Substitutions in a minibinder against an HTH merR-type domain-containing protein

The target was an HTH merR-type domain-containing protein from Gammaproteobacteria.

Target sequence: MKIHELSKQSGIHLETIRYYEKMGLMPEPKRLANGYRDYDEASLKQLKFIKTCRALDFSLAEIKFFNEMKTQQSQHCEVDSMLAKHLASVEEKIAELTEIKHFLQSLITEDDHQAADCKAMAQLKAY

Starting binder sequence: SKNISMADRMEMYPLYMEFLKADEEDEAEGGEDEELSERVKELAARIHAAMERYGLDEDEFFRMMSEMRALMEALQ

Modelled complex:
């Protein structure tokens, strides 16, 4: 498939796909007789993997490390350690967002229509 | 989204346009010009450095630069 179809199927901007190729995160595609890049299912699978990792807040350096480790089963302990560190970071972010959620809920659920306006404003001013 | 100034966006924009143009030329040559292919890789590495400097991920960078390109085209 050509890059526009790859972009459509993956949901990744074609400029970003080109960037990933140049950063070594993608396998090199074959060239058609007219010189255009011919992407296959392995390219789409790799893009979906990158997209999943980015949604989980992995860095491009971490993704590149995962690619290198896919062929070396003896490296599973290093992958587990990196995943554990990343999970801890995600859990910390969740805790922070949960505190914000509870604060906003407390401002909304404690007040009726008229009292909510006055009380919420007073609490915002105190911050 | 990051709070990136217009001045900083304008500083990154020439690098983004260089990358797009070099990649289009590399595509047109079918990757047979190794000097051109190496330049595209060099430009990608410079984009990565810019992303780290401004704390941008690649989705944010390319979305921002695409918006800049649309603005620049509308003003031509």
């Amino acid at each position: 498939m050509k890059i526009h179809e790859l972009s459509k199927q993956s949901g990744i901007h074609l400029e970003t796909i080109r960037y990933y190729e140049k950063m070594g995160l993608m396998p090199e595609p074959k060239r058609l007789a007219n010189g255009y890049r011919d992407y296959d299912e392995a390219s789409l699978k790799q893009l979906k993997f990158i997209k999943t990792c980015r949604a989980l807040d992995f860095s491009l350096a971490e993704i590149k490390f995962f690619n290198e480790m896919k062929t070396q089963q003896s490296q599973h302990c290093e992958v587990d350690s990196m995943l554990a560190k990343h999970l801890a970071s995600v859990e910390e972010k969740i805790a922070e967002l949960t505190e914000i959620k509870h604060f906003l809920q407390s401002l909304i659920t404690e007040d009726d229509h008229q009292a909510a306006d006055c009380k919420a404003m007073a609490q915002l001013k105190a911050y | 989204s990051k709070n990136i100034s217009m001045a900083d966006r304008m500083e990154m924009y020439p690098l983004y346009m260089e990358f797009l143009k070099a990649d289009e030329e590399d595509e047109a040559e079918g990757g047979e010009d190794e000097e051109l292919s190496e330049r595209v890789k060099e430009l990608a590495a410079r984009i990565h450095a810019a992303m780290e400097r401004y704390g941008l991920d690649e989705d944010e960078f390319f979305r921002m630069m695409s918006e800049m390109r649309a603005l620049m085209e509308a003003l031509q």

All structures here were predicted, and every binding outcome was computed from them rather than measured.

The first step changed the binder from A to T at position 44 and F to Y at position 62. The predicted effect on binding was strongly negative. A44, in helix 2, had rested against target Y19 and K22, and F62, in helix 3, against target E15, T16 and Y19. Both substitutions added bulk and a hydroxyl, perhaps where there was no room, but the variant could not be placed reliably. The starting sequence remained the working design.

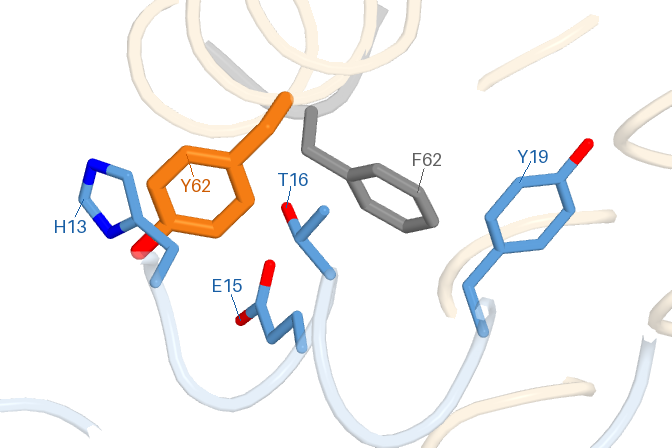
F to Y at position 62, overlaid on the earlier pose, with the old side chain gray, the new one orange and target H13, E15, T16 and Y19 blue. In every panel, a dashed line is a polar contact in that particular model; the text counts only contacts that most of the models share.

Step 2 combined E to F at position 27, V to E at position 40 and H to V at position 48. Relative to the working design, this made an equivalent binder in the prediction, and it was not kept. In helix 1, F27 traded salt bridges with target R18, R31 and R37 for packing on R37. In helix 2, V48 lost histidine's hydrogen bond to target Y19 and its contact with M23, while E40 added a salt bridge to target K22. Gains and losses may have cancelled.

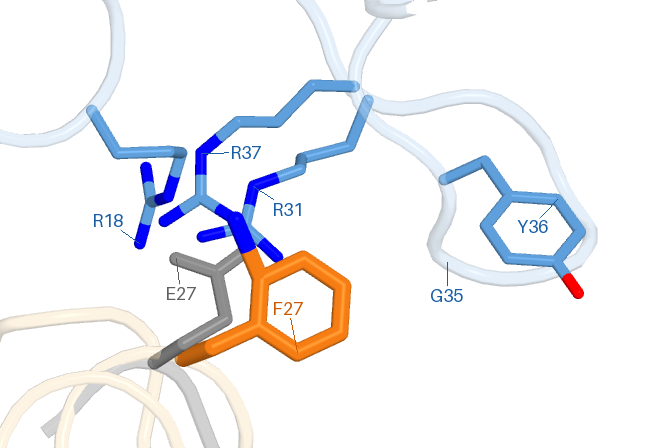
E to F at position 27 near target R18, R31 and R37, with the old binder overlaid on the new pose.

Step 3 tried D to Y at position 26, V to K at position 40 and F to K at position 62. With these, the binder's expected affinity fell sharply. No dependable complex emerged, but D26 had formed salt bridges with target K22 and R37, and V40 had touched that same lysine. Removing an acid and adding a base there plausibly hurt, as could losing the F62 ring.

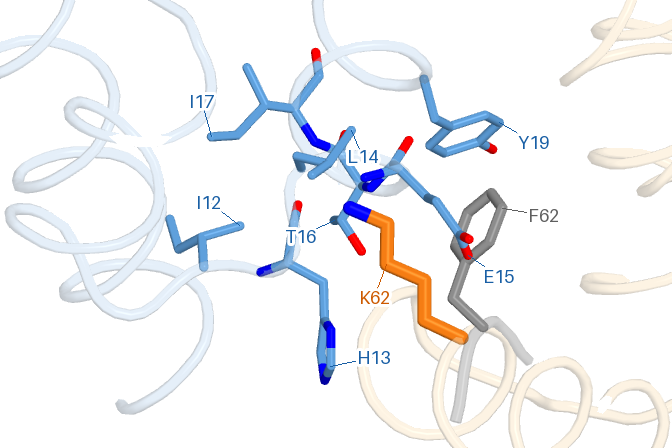
F to K at position 62, overlaid on the earlier pose near target E15, T16 and Y19.

For step 4, D to W at position 23 and H to L at position 48, the computed verdict was steady binding, and neither was retained. W23, in helix 1, gave up a salt bridge to target R18 but lay against R18 and K22, whose long side chains can accommodate an aromatic face. L48 only grazed target Y19, so histidine's hydrogen bond again looked dispensable.

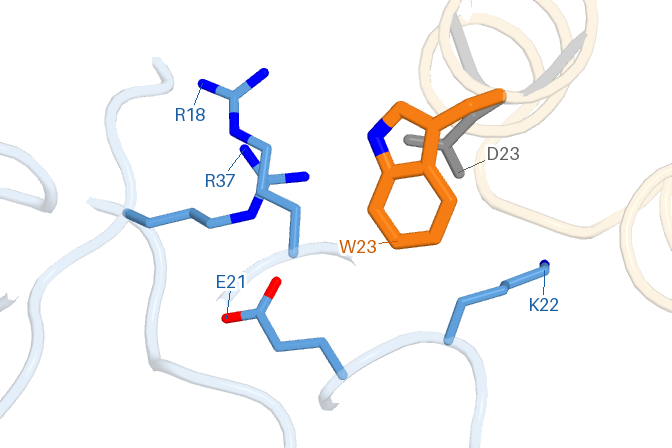
D to W at position 23 near target R18 and K22, with the old binder overlaid on the new pose.

Step 5 paired Y to W at position 16 with I to V at position 47, and the modelled effect on binding was negative. Y16, in helix 1, had packed against and hydrogen bonded to target E15, while I47, in helix 2, had touched target Y19. Tryptophan lacks the hydroxyl and valine has less reach, so either could have mattered, though the new arrangement was uncertain.

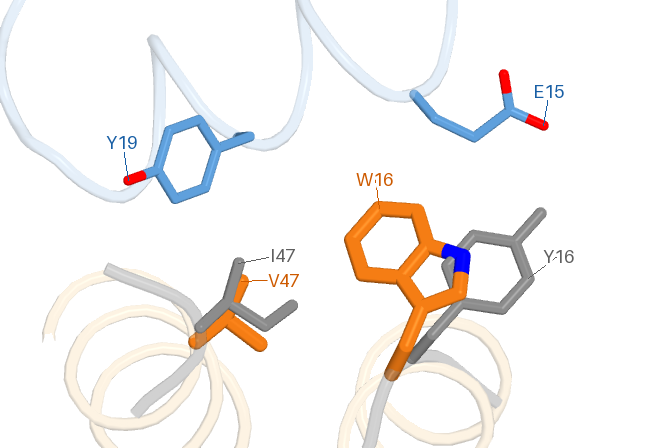
Y to W at position 16 and I to V at position 47, with target E15 and Y19.

Step 6 introduced G to E at position 31, K to W at position 41 and H to Y at position 48. These made a poorer predicted binder than the working design. G31, in a loop, had only skimmed target R31, K41 had leaned on target K22, and H48 had met target Y19 and M23. Larger rings may have crowded helix 2 against the target, but there was no trustworthy structure to check.

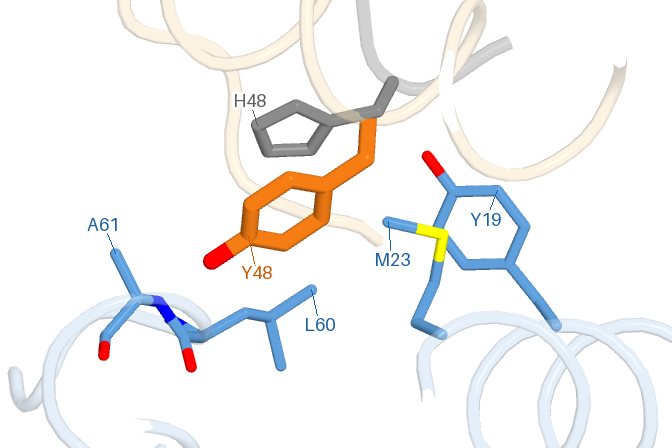
H to Y at position 48, with target Y19, M23 and L60.

When the binder carried D to K at position 23 and H to W at position 48, in step 7, its predicted affinity dropped steeply. The binding mode was unresolved. Since both positions had tolerated change in step 4, the likely trouble lay in the particular replacements: a positive charge facing target R18, a bulky ring beside target Y19 and M23, or both.

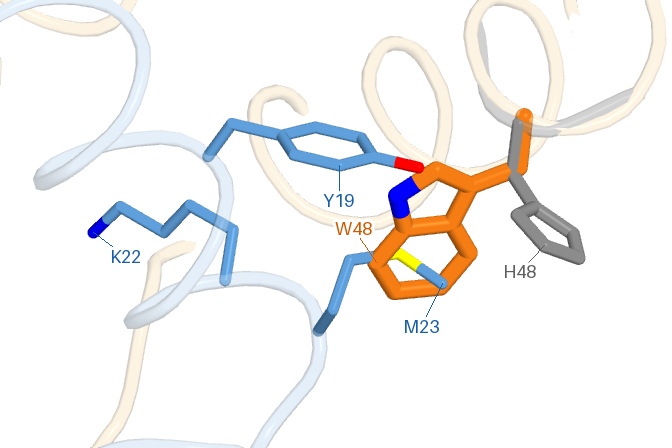
H to W at position 48, overlaid on the earlier pose near target Y19, K22 and M23.

Step 8 brought F to V at position 19, E to D at position 58 and F to L at position 62. The computed verdict was much worse binding. Binder F19, in helix 1, had covered target R18 and Y19. E58, in helix 3, had touched target T16, Y19, Y20 and L60, with a hydrogen bond to Y20 and a salt bridge to R54. Shrinking all three probably left gaps, although the model settled on no clear complex.

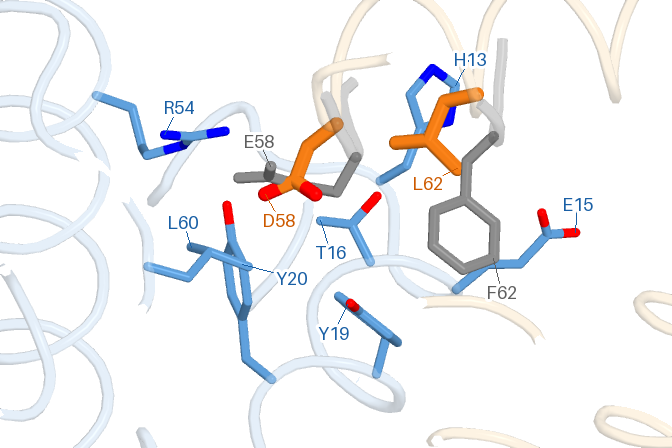
E to D at position 58 and F to L at position 62, overlaid on the earlier pose near target T16, Y19, Y20 and R54.

In step 9, the predicted effect of V to E at position 40 and A to G at position 44 was strongly negative. The variant had no reliable placement. E40 had been tolerated in step 2, so suspicion fell on glycine, which removed the methyl group lying against target Y19 and K22 and tends to destabilize helices.

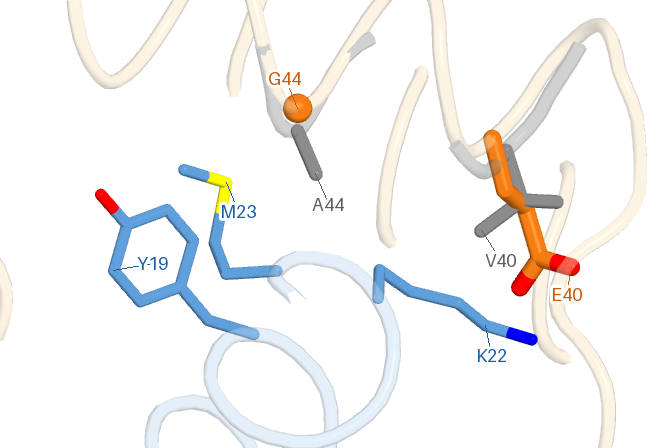
A to G at position 44 and V to E at position 40, overlaid on the earlier pose near target Y19, K22 and M23.

Step 10 tried A to Q at position 45 and D to E at position 57, which made a better predicted binder than the working design. In helix 2, A45 had scarcely reached target M23, whereas the longer glutamine packed against it. Loop residue 57 stayed at the fringe of target R54, and binder F19 gained contact with target K22. The added packing was a plausible cause, though neither substitution was tested alone. Both entered the working design.

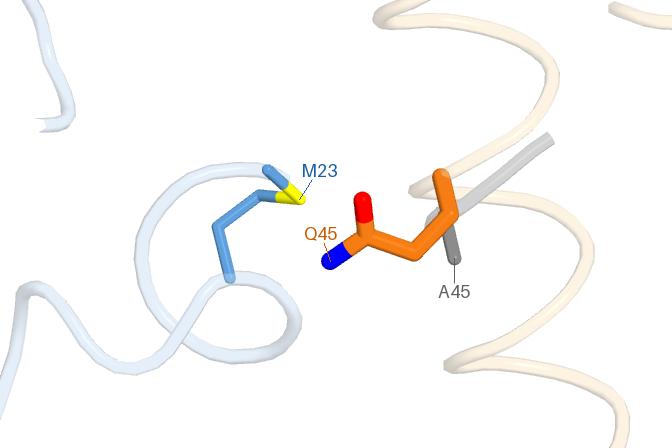
A to Q at position 45, with target M23.

With E to D at position 58 and F to Y at position 62, in step 11, expected affinity fell a long way. Both look conservative, yet no convincing complex resulted. Aspartate may have fallen short of target Y20 and R54, or the added hydroxyl may have fitted badly against target E15, T16 and Y19.

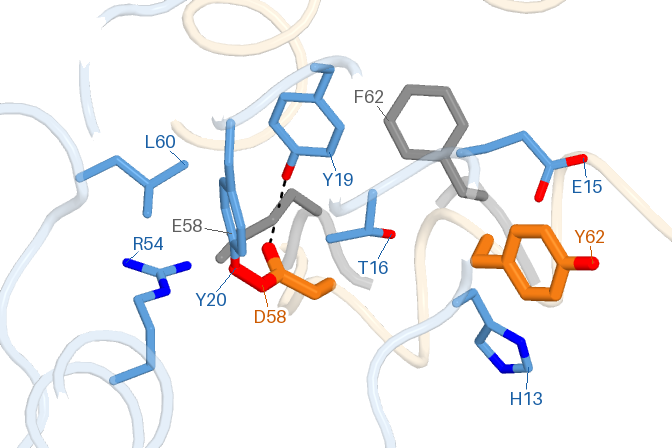
E to D at position 58 and F to Y at position 62, with target E15, T16, Y19, Y20 and R54.

Step 12 was a single substitution, F to I at position 62, and the modelled verdict was greatly worsened binding. Isoleucine is also hydrophobic, but the variant could not be positioned with confidence. This suggested that the patch formed by target E15, T16 and Y19 needed the flat phenyl ring, and that losing F62 might have sufficed to explain steps 1, 3, 8 and 11.

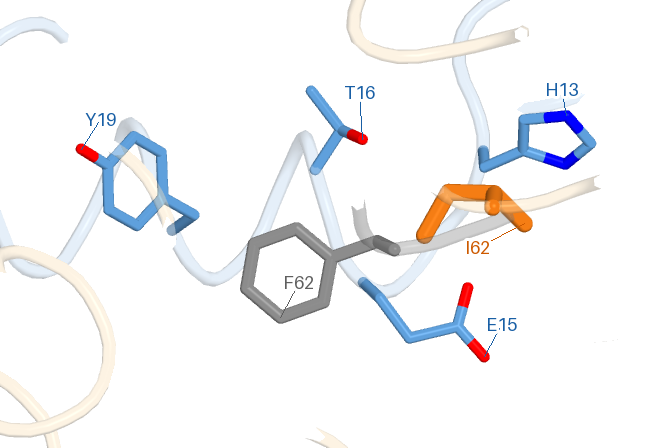
F to I at position 62, with target H13, E15, T16 and Y19.

Step 13 combined D to N at position 33 with E to P at position 58. The predicted effect was neutral, and the working design stayed as it was. Loop residue 33 had no lasting target contact either way. P58 lost glutamate's polar bonds but still packed against target Y19 and Y20, and proline is often tolerated at the start of a helix. Binder E57 took up a salt bridge with target R54 and binder H48 reached target L60, which may have compensated.

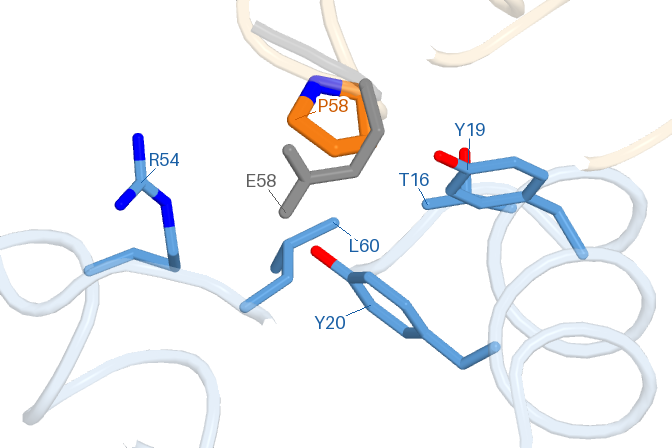
E to P at position 58, with target T16, Y19, Y20, R54 and L60.

Relative to the working design, M to L at position 51 in step 14 made a better binder in the prediction, and it was carried forward. The contacts did not readily explain why. In helix 2, M51 had packed against target Y19, which leucine merely brushed. Binder D59 gained contact with target I12, but H48 lost its hydrogen bond to target Y19 and E58 its contact with target T16.

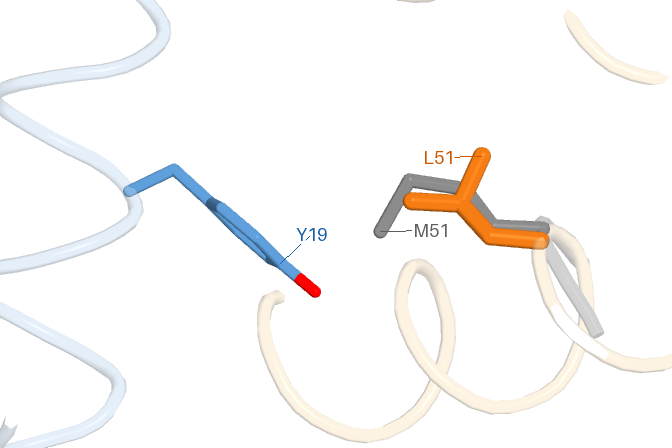
M to L at position 51, with target Y19.

Step 15 gave the binder L to A at position 20, V to A at position 40 and L to E at position 71, and its expected affinity rose. A20, in helix 1, largely withdrew from target E15, A40 still touched target K22, and position 71, in helix 3, had no consistent target contact before or after. Binder D23 gained packing against target R18, and K41 against target K22. Smaller side chains may have let their neighbours settle closer, but the credit could not be divided. All three joined the working design.

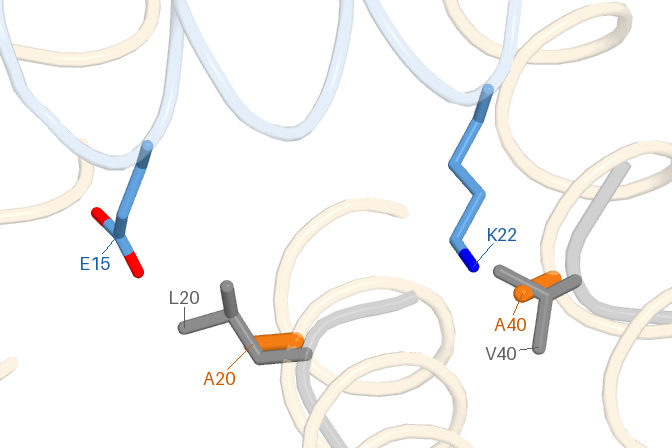
V to A at position 40 and L to A at position 20, with target E15 and K22.

For D to N at position 26, in step 16, the computed verdict was steady binding, and aspartate stayed. The neutral amide lost this helix 1 position's salt bridge to target K22. Binder D23 also lost its bridge to that lysine and its packing on target R18, and binder E24 came near the like-charged target E15. The contacts left unexplained why this cost so little.

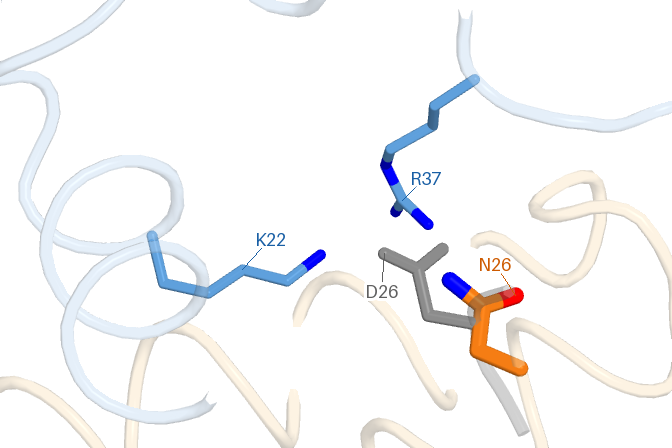
D to N at position 26, with target K22 and R37.

Step 17 tried Q to L at position 45, E to N at position 58 and D to T at position 59. The predicted effect was strongly negative. L45 still touched target M23. N58 left target Y19, Y20 and L60, hydrogen bonding instead to the target's D57 and R54 backbone. In helix 3, D59 had packed against target I12 and T16 and hydrogen bonded to T16 and the H13 backbone, and threonine kept none of this. Binder R63 also lost its hydrogen bond to the backbone of target G11. The start of helix 3 seemed to have lost its footing.

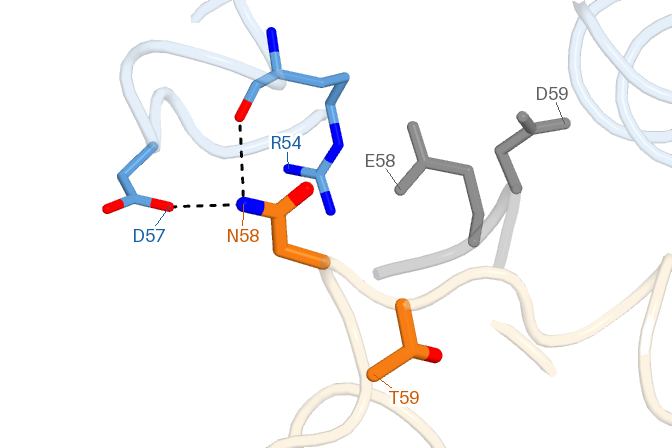
E to N at position 58 and D to T at position 59 near target R54 and D57, with the old binder overlaid on the new pose.

In step 18, F to M at position 19, K to W at position 41 and H to V at position 48 made a poorer predicted binder than the working design. M19 kept contact with target K22 but lost target Y19. W41 gained target M23 as binder Q45 lost it, and V48 no longer reached target L60. Valine had been tolerated there in step 2, so the missing F19 ring or the bulk of W41 seemed likelier causes.

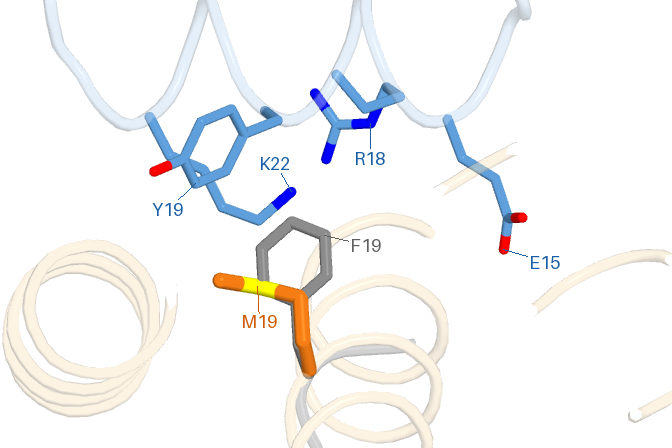
F to M at position 19, with target E15, R18, Y19 and K22.

When the binder carried A to L at position 40, F to Q at position 62 and R to D at position 63, in step 19, its modelled affinity fell sharply. L40 still met target K22. Q62 touched target H13 and E15 but left T16 and Y19, and D63 lost arginine's hydrogen bond to the target G11 backbone and most of its contact with H13. Binder Y16 also came off target E15, and F19 off target Y19. New salt bridges from D23 and D26 to target arginines apparently could not make up the difference.

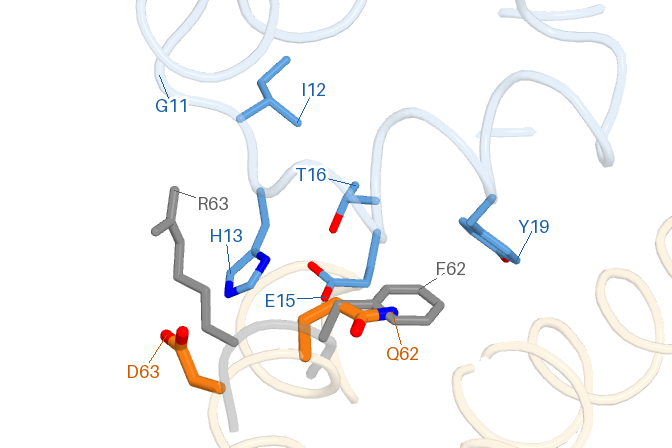
F to Q at position 62 and R to D at position 63, with target G11, H13, E15, T16 and Y19.

The best design overall was the one from step 15, predicted to bind far better than the start and with a confidently modelled interface. It carried L to A at position 20, V to A at position 40, A to Q at position 45, M to L at position 51, D to E at position 57 and L to E at position 71.

Final binder sequence: SKNISMADRMEMYPLYMEFAKADEEDEAEGGEDEELSERAKELAQRIHAALERYGLEEDEFFRMMSEMRAEMEALQ

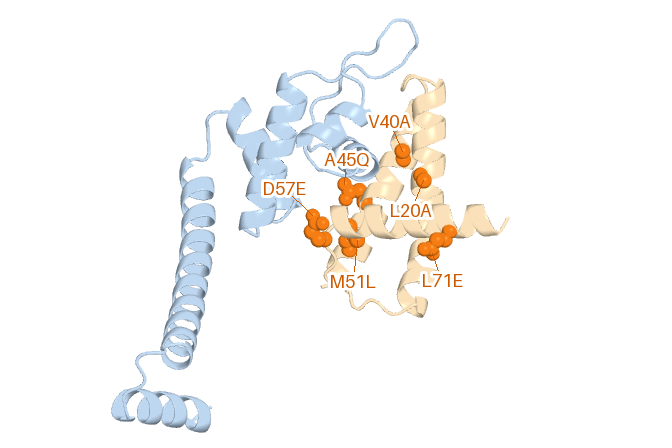
The whole final complex, with the target pale blue, the binder pale orange and side chains that differ from the start as orange spheres.

Taken together, the predictions favored a close, mostly nonpolar fit around target Y19, supplied by binder F19, A44, I47 and F62. The evidence was firmest for phenylalanine at 62, since every variant lacking it fared far worse. Grouped substitutions also pointed to alanine at 44, tyrosine at 16 facing target E15, and D59 and R63 hydrogen bonding to the target loop from G11 to H13. Position 58 appeared to need packing against target Y19 and Y20, which glutamate or proline provided.

The predictions also favored leucine at 51 and, as parts of combinations, alanines at 20 and 40 and a glutamine at 45 reaching target M23. Acids at binder positions 23, 26 and 27 suited target R18, K22, R31 and R37, though each could be replaced in some variant at little cost. The things to avoid were any replacement of F62 and, less certainly, lysines facing that basic patch, glycine or threonine at 44, smaller side chains at 19, and rings as large as tryptophan at 41 or tyrosine and tryptophan at 48.